The target is a DUF1330 domain-containing protein from Thermodesulfobacteriota.

Target sequence: MSVYLLAEVEKIHDEKSYNEYIEKARPIVTRYGGKYIVTSDKLSPMSPSWTAQKVVLIEFENKQRMQECFQSAEYREIVHLRTGSIESKAVLIE

Starting minibinder sequence: KKKLKEYLEELAKIRELAEEAGLESKDEWRILNSISDIEFMILLTLDDEDVSDEQIEKAEEAAESMMKTMIREFIKAIKKKKKQ

Structure prediction before any mutation:
Amino acid sequence: MSVYLLAEVEKIHDEKSYNEYIEKARPIVTRYGGKYIVTSDKLSPMSPSWTAQKVVLIEFENKQRMQECFQSAEYREIVHLRTGSIESKAVLIE
Amino acid sequence: KKKLKEYLEELAKIRELAEEAGLESKDEWRILNSISDIEFMILLTLDDEDVSDEQIEKAEEAAESMMKTMIREFIKAIKKKKKQ
Repeated sequence: MSVYLLAEVEKIHDEKSYNEYIEKARPIVTRYGGKYIVTSDKLSPMSPSWTAQKVVLIEFENKQRMQECFQSAEYREIVHLRTGSIESKAVLIE
Repeated sequence: KKKLKEYLEELAKIRELAEEAGLESKDEWRILNSISDIEFMILLTLDDEDVSDEQIEKAEEAAESMMKTMIREFIKAIKKKKKQ
């Protein structure tokens, strides 16, 4: 059924580039049927090991739609704005 | 899928080289992030039991393109370090 991408932003080194990534990525993700379920930097850690300052949760209909999105030429043109601006980690949730 | 698994092996070697290259911190984590992105896309494809041959071919093409771009940026970062 649905699959989810959970991304945790650990550090933002270049806010301008990251903000540009967010602006450009949202319509691309949406075009491939992705739905932003959570986007928040208002986090209240409930354990001392929590380090992320922002969380993004995106729902896709299935793995194929997620694959299509992130391997698309549109996405590849802008991904450098993320890889050059933040430290993050992600997990696929089924 | 054999080709995608070979790319994962190549990416692991490139990751090692990038970590040992003595790059500026900003350049190092940028290259490592790019490697991780390519690995994620490949693993997402390999983990899909129902993936079609067409989707595998598209993933191979995307991985090749992304690796080419990442390698160019890695070379630029090495040259930048040498000029210092």

Every structure and binding outcome described here is a computational prediction, not a measurement.

## Design 1: W29D/S34M/F40M

On a quick pass, W29D/S34M/F40M seems to hurt predicted binding. All three replacements sit in the binder's second helix. Neither this design nor the starting one can be placed reliably on the target, so there are no contacts to explain the difference. The starting sequence remains the working design.

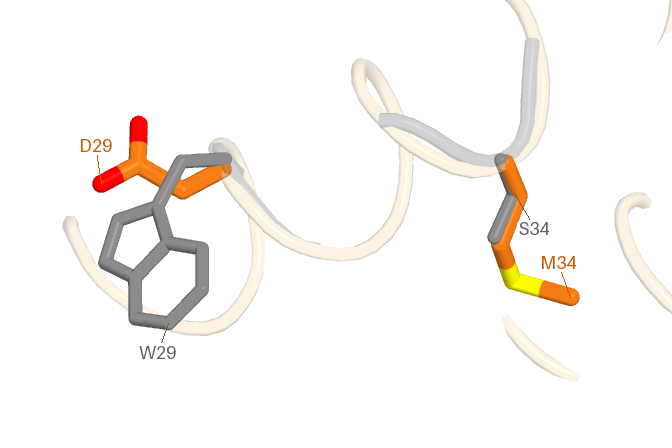
W29D and S34M, with the old binder laid onto the new pose, old side chains in gray and new ones in orange; target residues, blue in the close-ups, are too distant to appear here. These views use one predicted model apiece and draw its polar contacts as dashes; the text counts only contacts that most of the models share.

## Design 2: L44V

Compared with the working design, the binder carrying L44V shows a large gain in predicted affinity. With leucine at this helix 2 position, the binder has no dependable placement. With valine it docks, and Val44 nestles against target Lys63, Met66, Gln67 and Leu92. The shorter, branched side chain probably fits this patch where leucine would hold the helix too far away. L44V is carried forward.

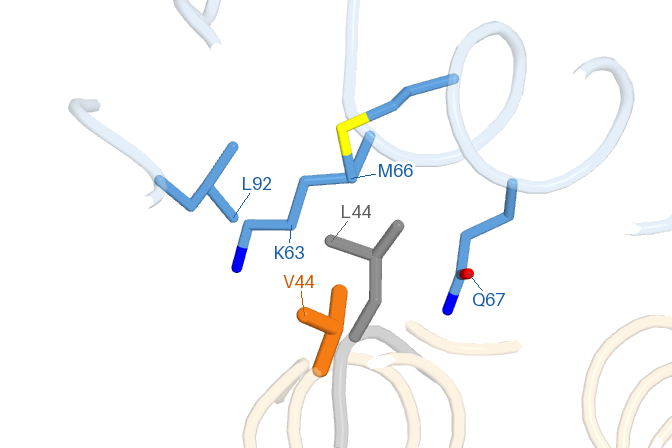
L44V with target Lys63, Met66, Gln67 and Leu92.

## Design 3: M41Q/Q55F/A62S

With M41Q/Q55F/A62S, affinity is expected to fall sharply. Binder Met41 in helix 2 has a backbone hydrogen bond to target Gln67 and rests on target Gln71, whereas Gln41 lies against target Phe70. In helix 3, Phe55 gives up the hydrogen bond and packing with target Gln64 and meets Gln67 instead, while Ser62 keeps alanine's contact with Gln71.

Elsewhere, binder Asp47 gains a salt bridge with target Lys63, and binder Met66 leaves target Arg76. The lost contacts plausibly outweigh the new ones, but no single replacement can be blamed. None is kept.

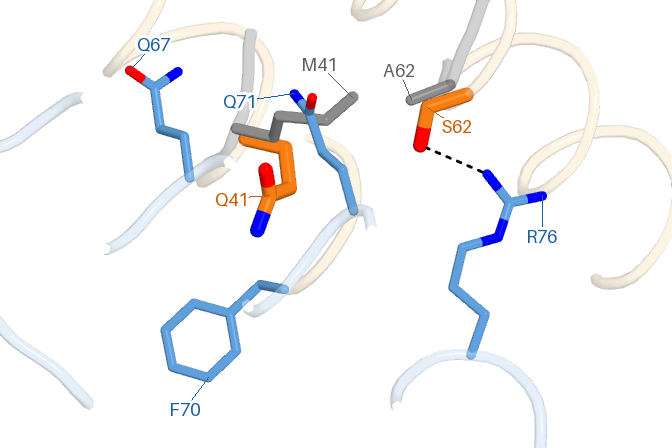
M41Q and A62S with target Gln67, Phe70, Gln71 and Arg76.

## Design 4: M41L

Taken on its own, M41L appears to disfavor binding in the model. Leucine preserves both the backbone hydrogen bond to target Gln67 and the contact with target Gln71, but farther along the helix, binder Arg30 loses touch with target Thr83. A branched side chain may seat the helix a little differently than flexible methionine does. Met41 stays.

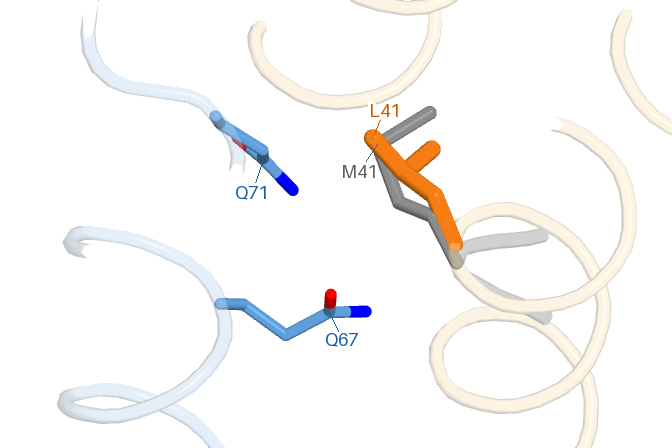
M41L with target Gln67 and Gln71.

## Design 5: F40I/D48F/M66E

A first look at F40I/D48F/M66E suggests that it badly hurts predicted binding. In the working design, Phe40 in helix 2 lies against target Leu5, Met66 and Leu92, loop residue Asp48 grazes target Lys63, and the binder's own Met66 in helix 3 leans on target Arg76. After the replacements, the binder has no reliable placement. Removing an aromatic ring from a hydrophobic patch is one plausible cause, although the three effects cannot be separated. The working design is unchanged.

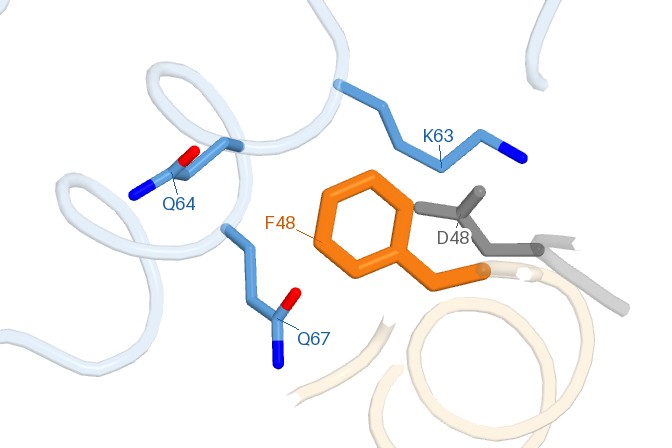
D48F with target Lys63, Gln64 and Gln67.

## Design 6: A62G

Relative to the working design, the binder with A62G shows a loss of computed affinity. Ala62 in helix 3 sets its methyl group against target Gln71, which glycine hardly reaches. The cost may come from that lost packing, from glycine's tendency to loosen helices, or from both. Ala62 is retained.

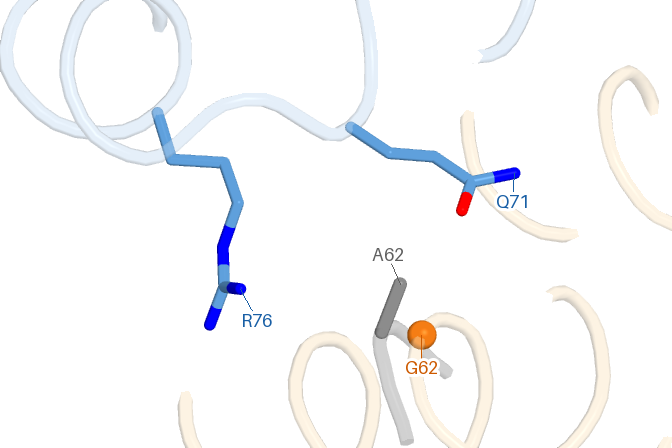
A62G with target Gln71 and Arg76.

## Design 7: A59G

With A59G, affinity is predicted to decrease. Alanine and glycine both only brush target Gln71 from this helix 3 position, so the contacts do not explain the result. A less stable helix is a reasonable guess. The replacement is dropped.

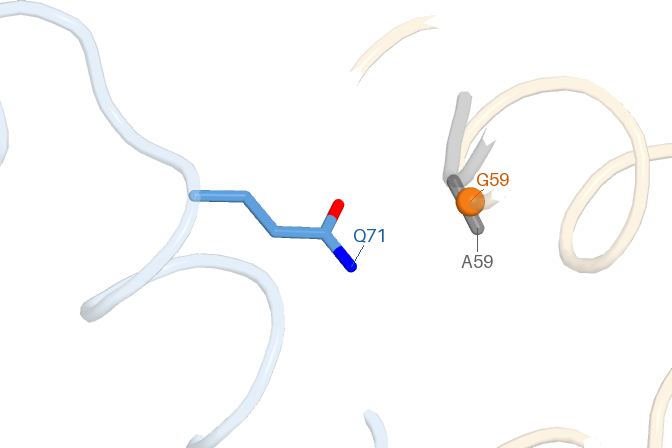
A59G with target Gln71.

## Design 8: R30H

By itself, R30H appears to favor modelled binding. Arg30 in helix 2 lies along target Thr83 and Gly84, whereas His30 sits against target His80 and Thr83 and hydrogen-bonds to the threonine. Binder Lys26 also picks up a salt bridge with target Asp14. The compact ring probably suits this spot because it offers packing and a polar partner at short range. R30H joins the working design.

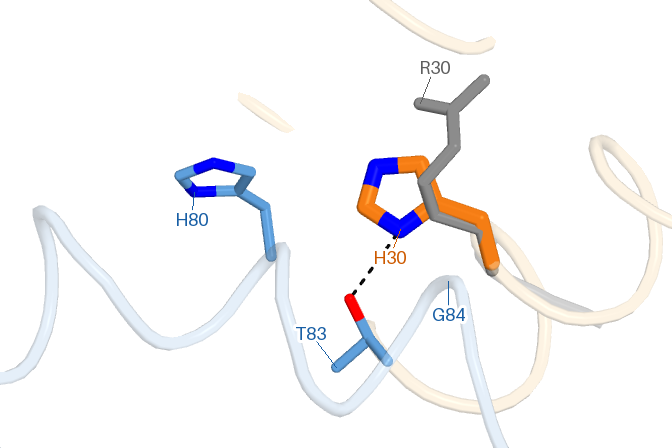
R30H with target His80, Thr83 and Gly84.

## Design 9: W29R

At a glance, W29R seems to help predicted binding. Trp29 in helix 2 touches only target His13. Arginine keeps that contact, extends to target Gly84 and hydrogen-bonds to its backbone, although the salt bridge between binder Lys26 and target Asp14 disappears. Arginine's long stem likely stands in for the ring's packing, while its tip supplies a donor for a backbone carbonyl. W29R is carried forward.

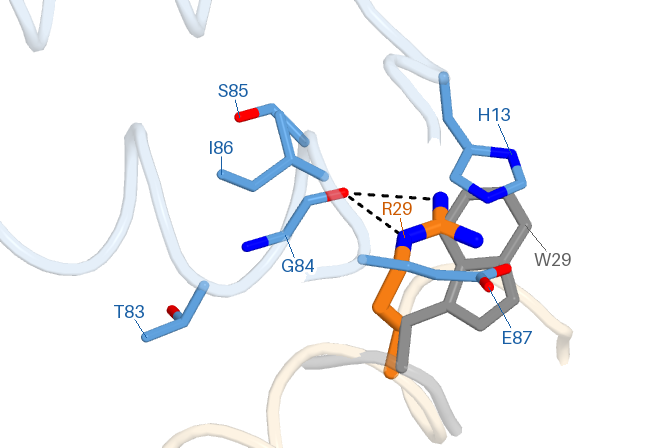
W29R with target His13 and the stretch from Thr83 to Glu87.

## Design 10: D48N

Set beside the working design, the binder carrying D48N loses predicted affinity. This loop position rests against target Lys63 with either side chain. Because the two are similar in size, the loss may reflect weaker attraction to the lysine once the negative charge is gone, even though no salt bridge is modelled there. Asp48 stays.

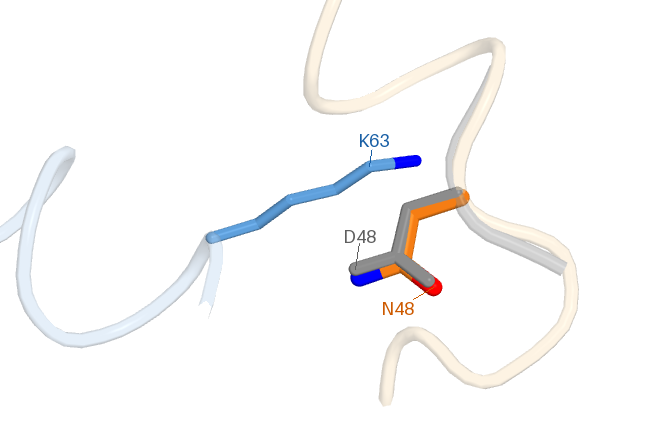
D48N with target Lys63.

## Design 11: K58N

With K58N, computed affinity stays about where it is. Lysine and asparagine each make only glancing contact with target Gln71 from helix 3, so there is apparently little to gain or lose. The working design keeps Lys58.

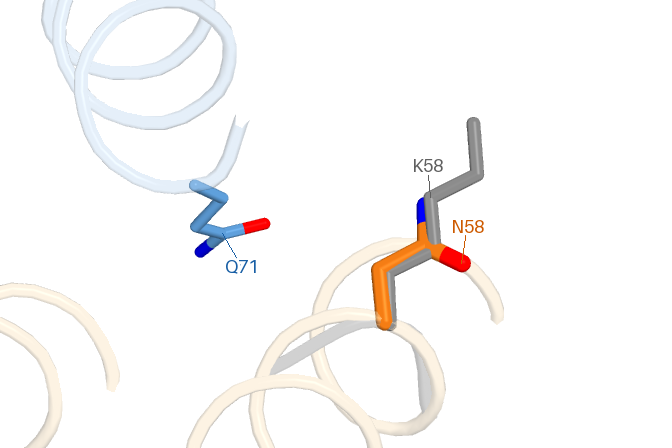
K58N with target Gln71.

## Design 12: N33H

In isolation, N33H appears to work against predicted binding. Asn33 in helix 2 sits on target Thr83 and hydrogen-bonds to the backbone of both Thr83 and Ile86. Histidine keeps the Thr83 interactions, but trades the Ile86 bond for packing and forms a hydrogen bond to target Ser88. The small amide probably matches the spacing of the target backbone better than the bulkier ring does. Asn33 is retained.

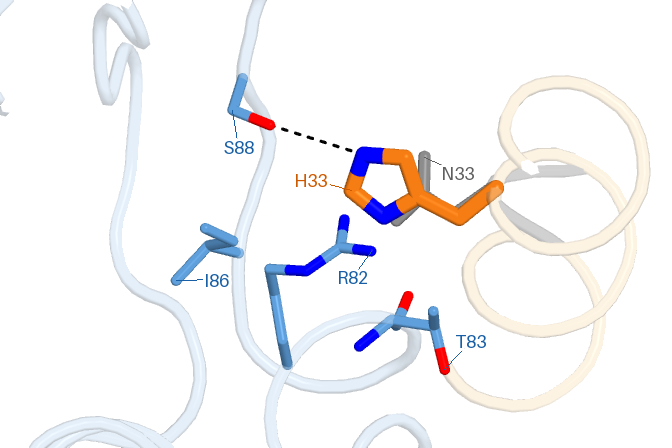
N33H with target Arg82, Thr83, Ile86 and Ser88.

## Design 13: M66D

On a quick pass, M66D seems neutral for predicted binding. Binder Met66 in helix 3 lies against target Arg76, and aspartate turns that contact into a salt bridge. Binder Arg29 gains a hydrogen bond to target His13 and shifts its packing from Gly84 to Ile86, while binder Phe40 gains contact with target Leu5. In exchange, binder Met41 and Gln55 lose their packing against target Gln71 and Gln64, respectively. The gains and losses may simply cancel. M66D is not adopted.

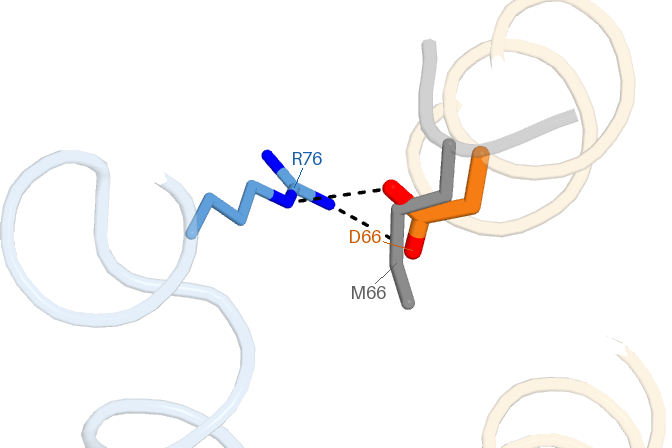
M66D with target Arg76.

## Design 14: S34T/K58N/A59T

Compared with the working design, the binder carrying S34T/K58N/A59T gains modelled affinity. Position 34 in helix 2 still only skims target Thr83, as position 58 does target Gln71. In helix 3, Thr59 now hydrogen-bonds to Gln71, which alanine scarcely reaches. That bond is a plausible source of the gain, especially as K58N alone is neutral, but no design isolates A59T or S34T. All three replacements are carried forward.

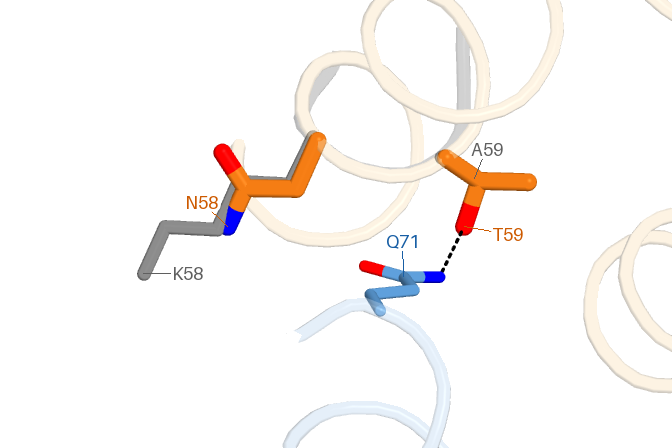
A59T and K58N with target Gln71.

## Design 15: K68T

With K68T, affinity is expected to hold roughly steady. Neither lysine nor threonine makes lasting contact with the target from this helix 3 position, which is consistent with the lack of effect. Lys68 stays.

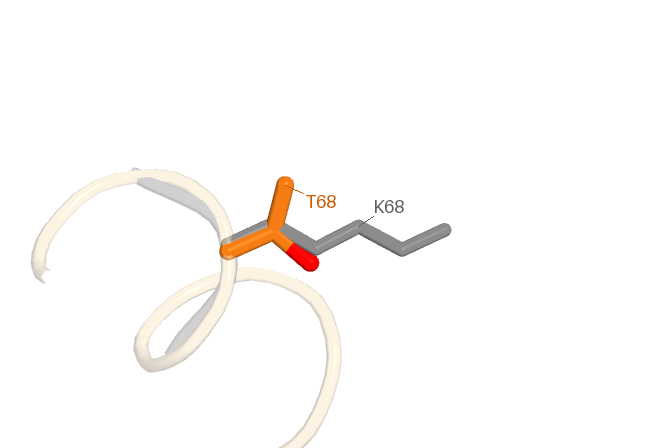
K68T, with no target residue near enough to be drawn.

## Design 16: R29E

Taken alone, R29E appears to disfavor predicted binding. Glutamate hydrogen-bonds to target His13, but gives up arginine's packing and its bond to the backbone of target Gly84. It also brings a negative charge close to target Glu87, and binder His30 loses its backbone-to-backbone hydrogen bond with target Thr83. Repulsion and the missing donor probably both contribute. The result agrees with the design containing W29D, although that one has other replacements too. Arg29 is retained.

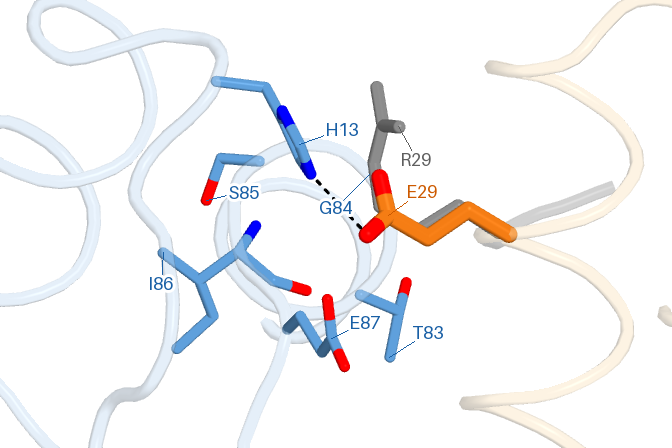
R29E with target His13 and the stretch from Thr83 to Glu87.

## The final design

The best design overall is Design 14, which differs from the start by W29R/R30H/S34T/L44V/K58N/A59T. It is predicted to bind far better than the starting sequence, and its interface is modelled with confidence.

Final sequence: KKKLKEYLEELAKIRELAEEAGLESKDERHILNTISDIEFMILVTLDDEDVSDEQIENTEEAAESMMKTMIREFIKAIKKKKKQ

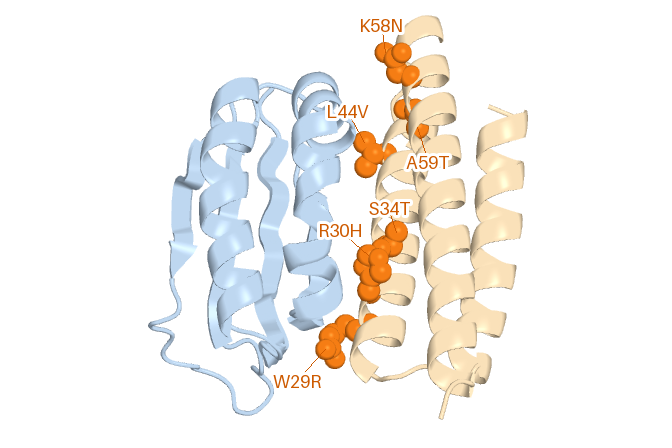
The whole final complex, with the target in pale blue, the binder in pale orange and the side chains that differ from the start as orange spheres.

## What this target wants from a binder

The predictions favor an interface carried mainly by helix 2, with one hydrophobic end and one polar end. At the hydrophobic end, a compact valine at position 44 gives the one large improvement, fitting among target Lys63, Met66, Gln67 and Leu92. Beside it, binder Phe40 covers target Met66 and Leu92, and position 41 does better with methionine than with leucine.

At the polar end, the predictions favor side chains that hydrogen-bond to the target stretch from Thr83 to Ile86, especially its backbone: arginine at 29, histidine at 30 and asparagine at 33. Binder Asp37 adds a salt bridge with target Arg82, although no replacement tests its importance.

The loop and helix 3 provide support. Aspartate is preferred to asparagine at 48, next to target Lys63. Binder Gln55 hydrogen-bonds to target Gln64, and the small side chains of Thr59 and Ala62 meet target Gln71. Binder position 66 accepts either methionine or aspartate against target Arg76, and positions 58 and 68 tolerate the replacements tried.

The predictions argue against leucine at 41 or 44, an acidic residue at 29, histidine at 33 and glycine at 59 or 62. The largest predicted losses come from M41Q/Q55F/A62S and F40I/D48F/M66E, each of which disturbs several interface positions at once.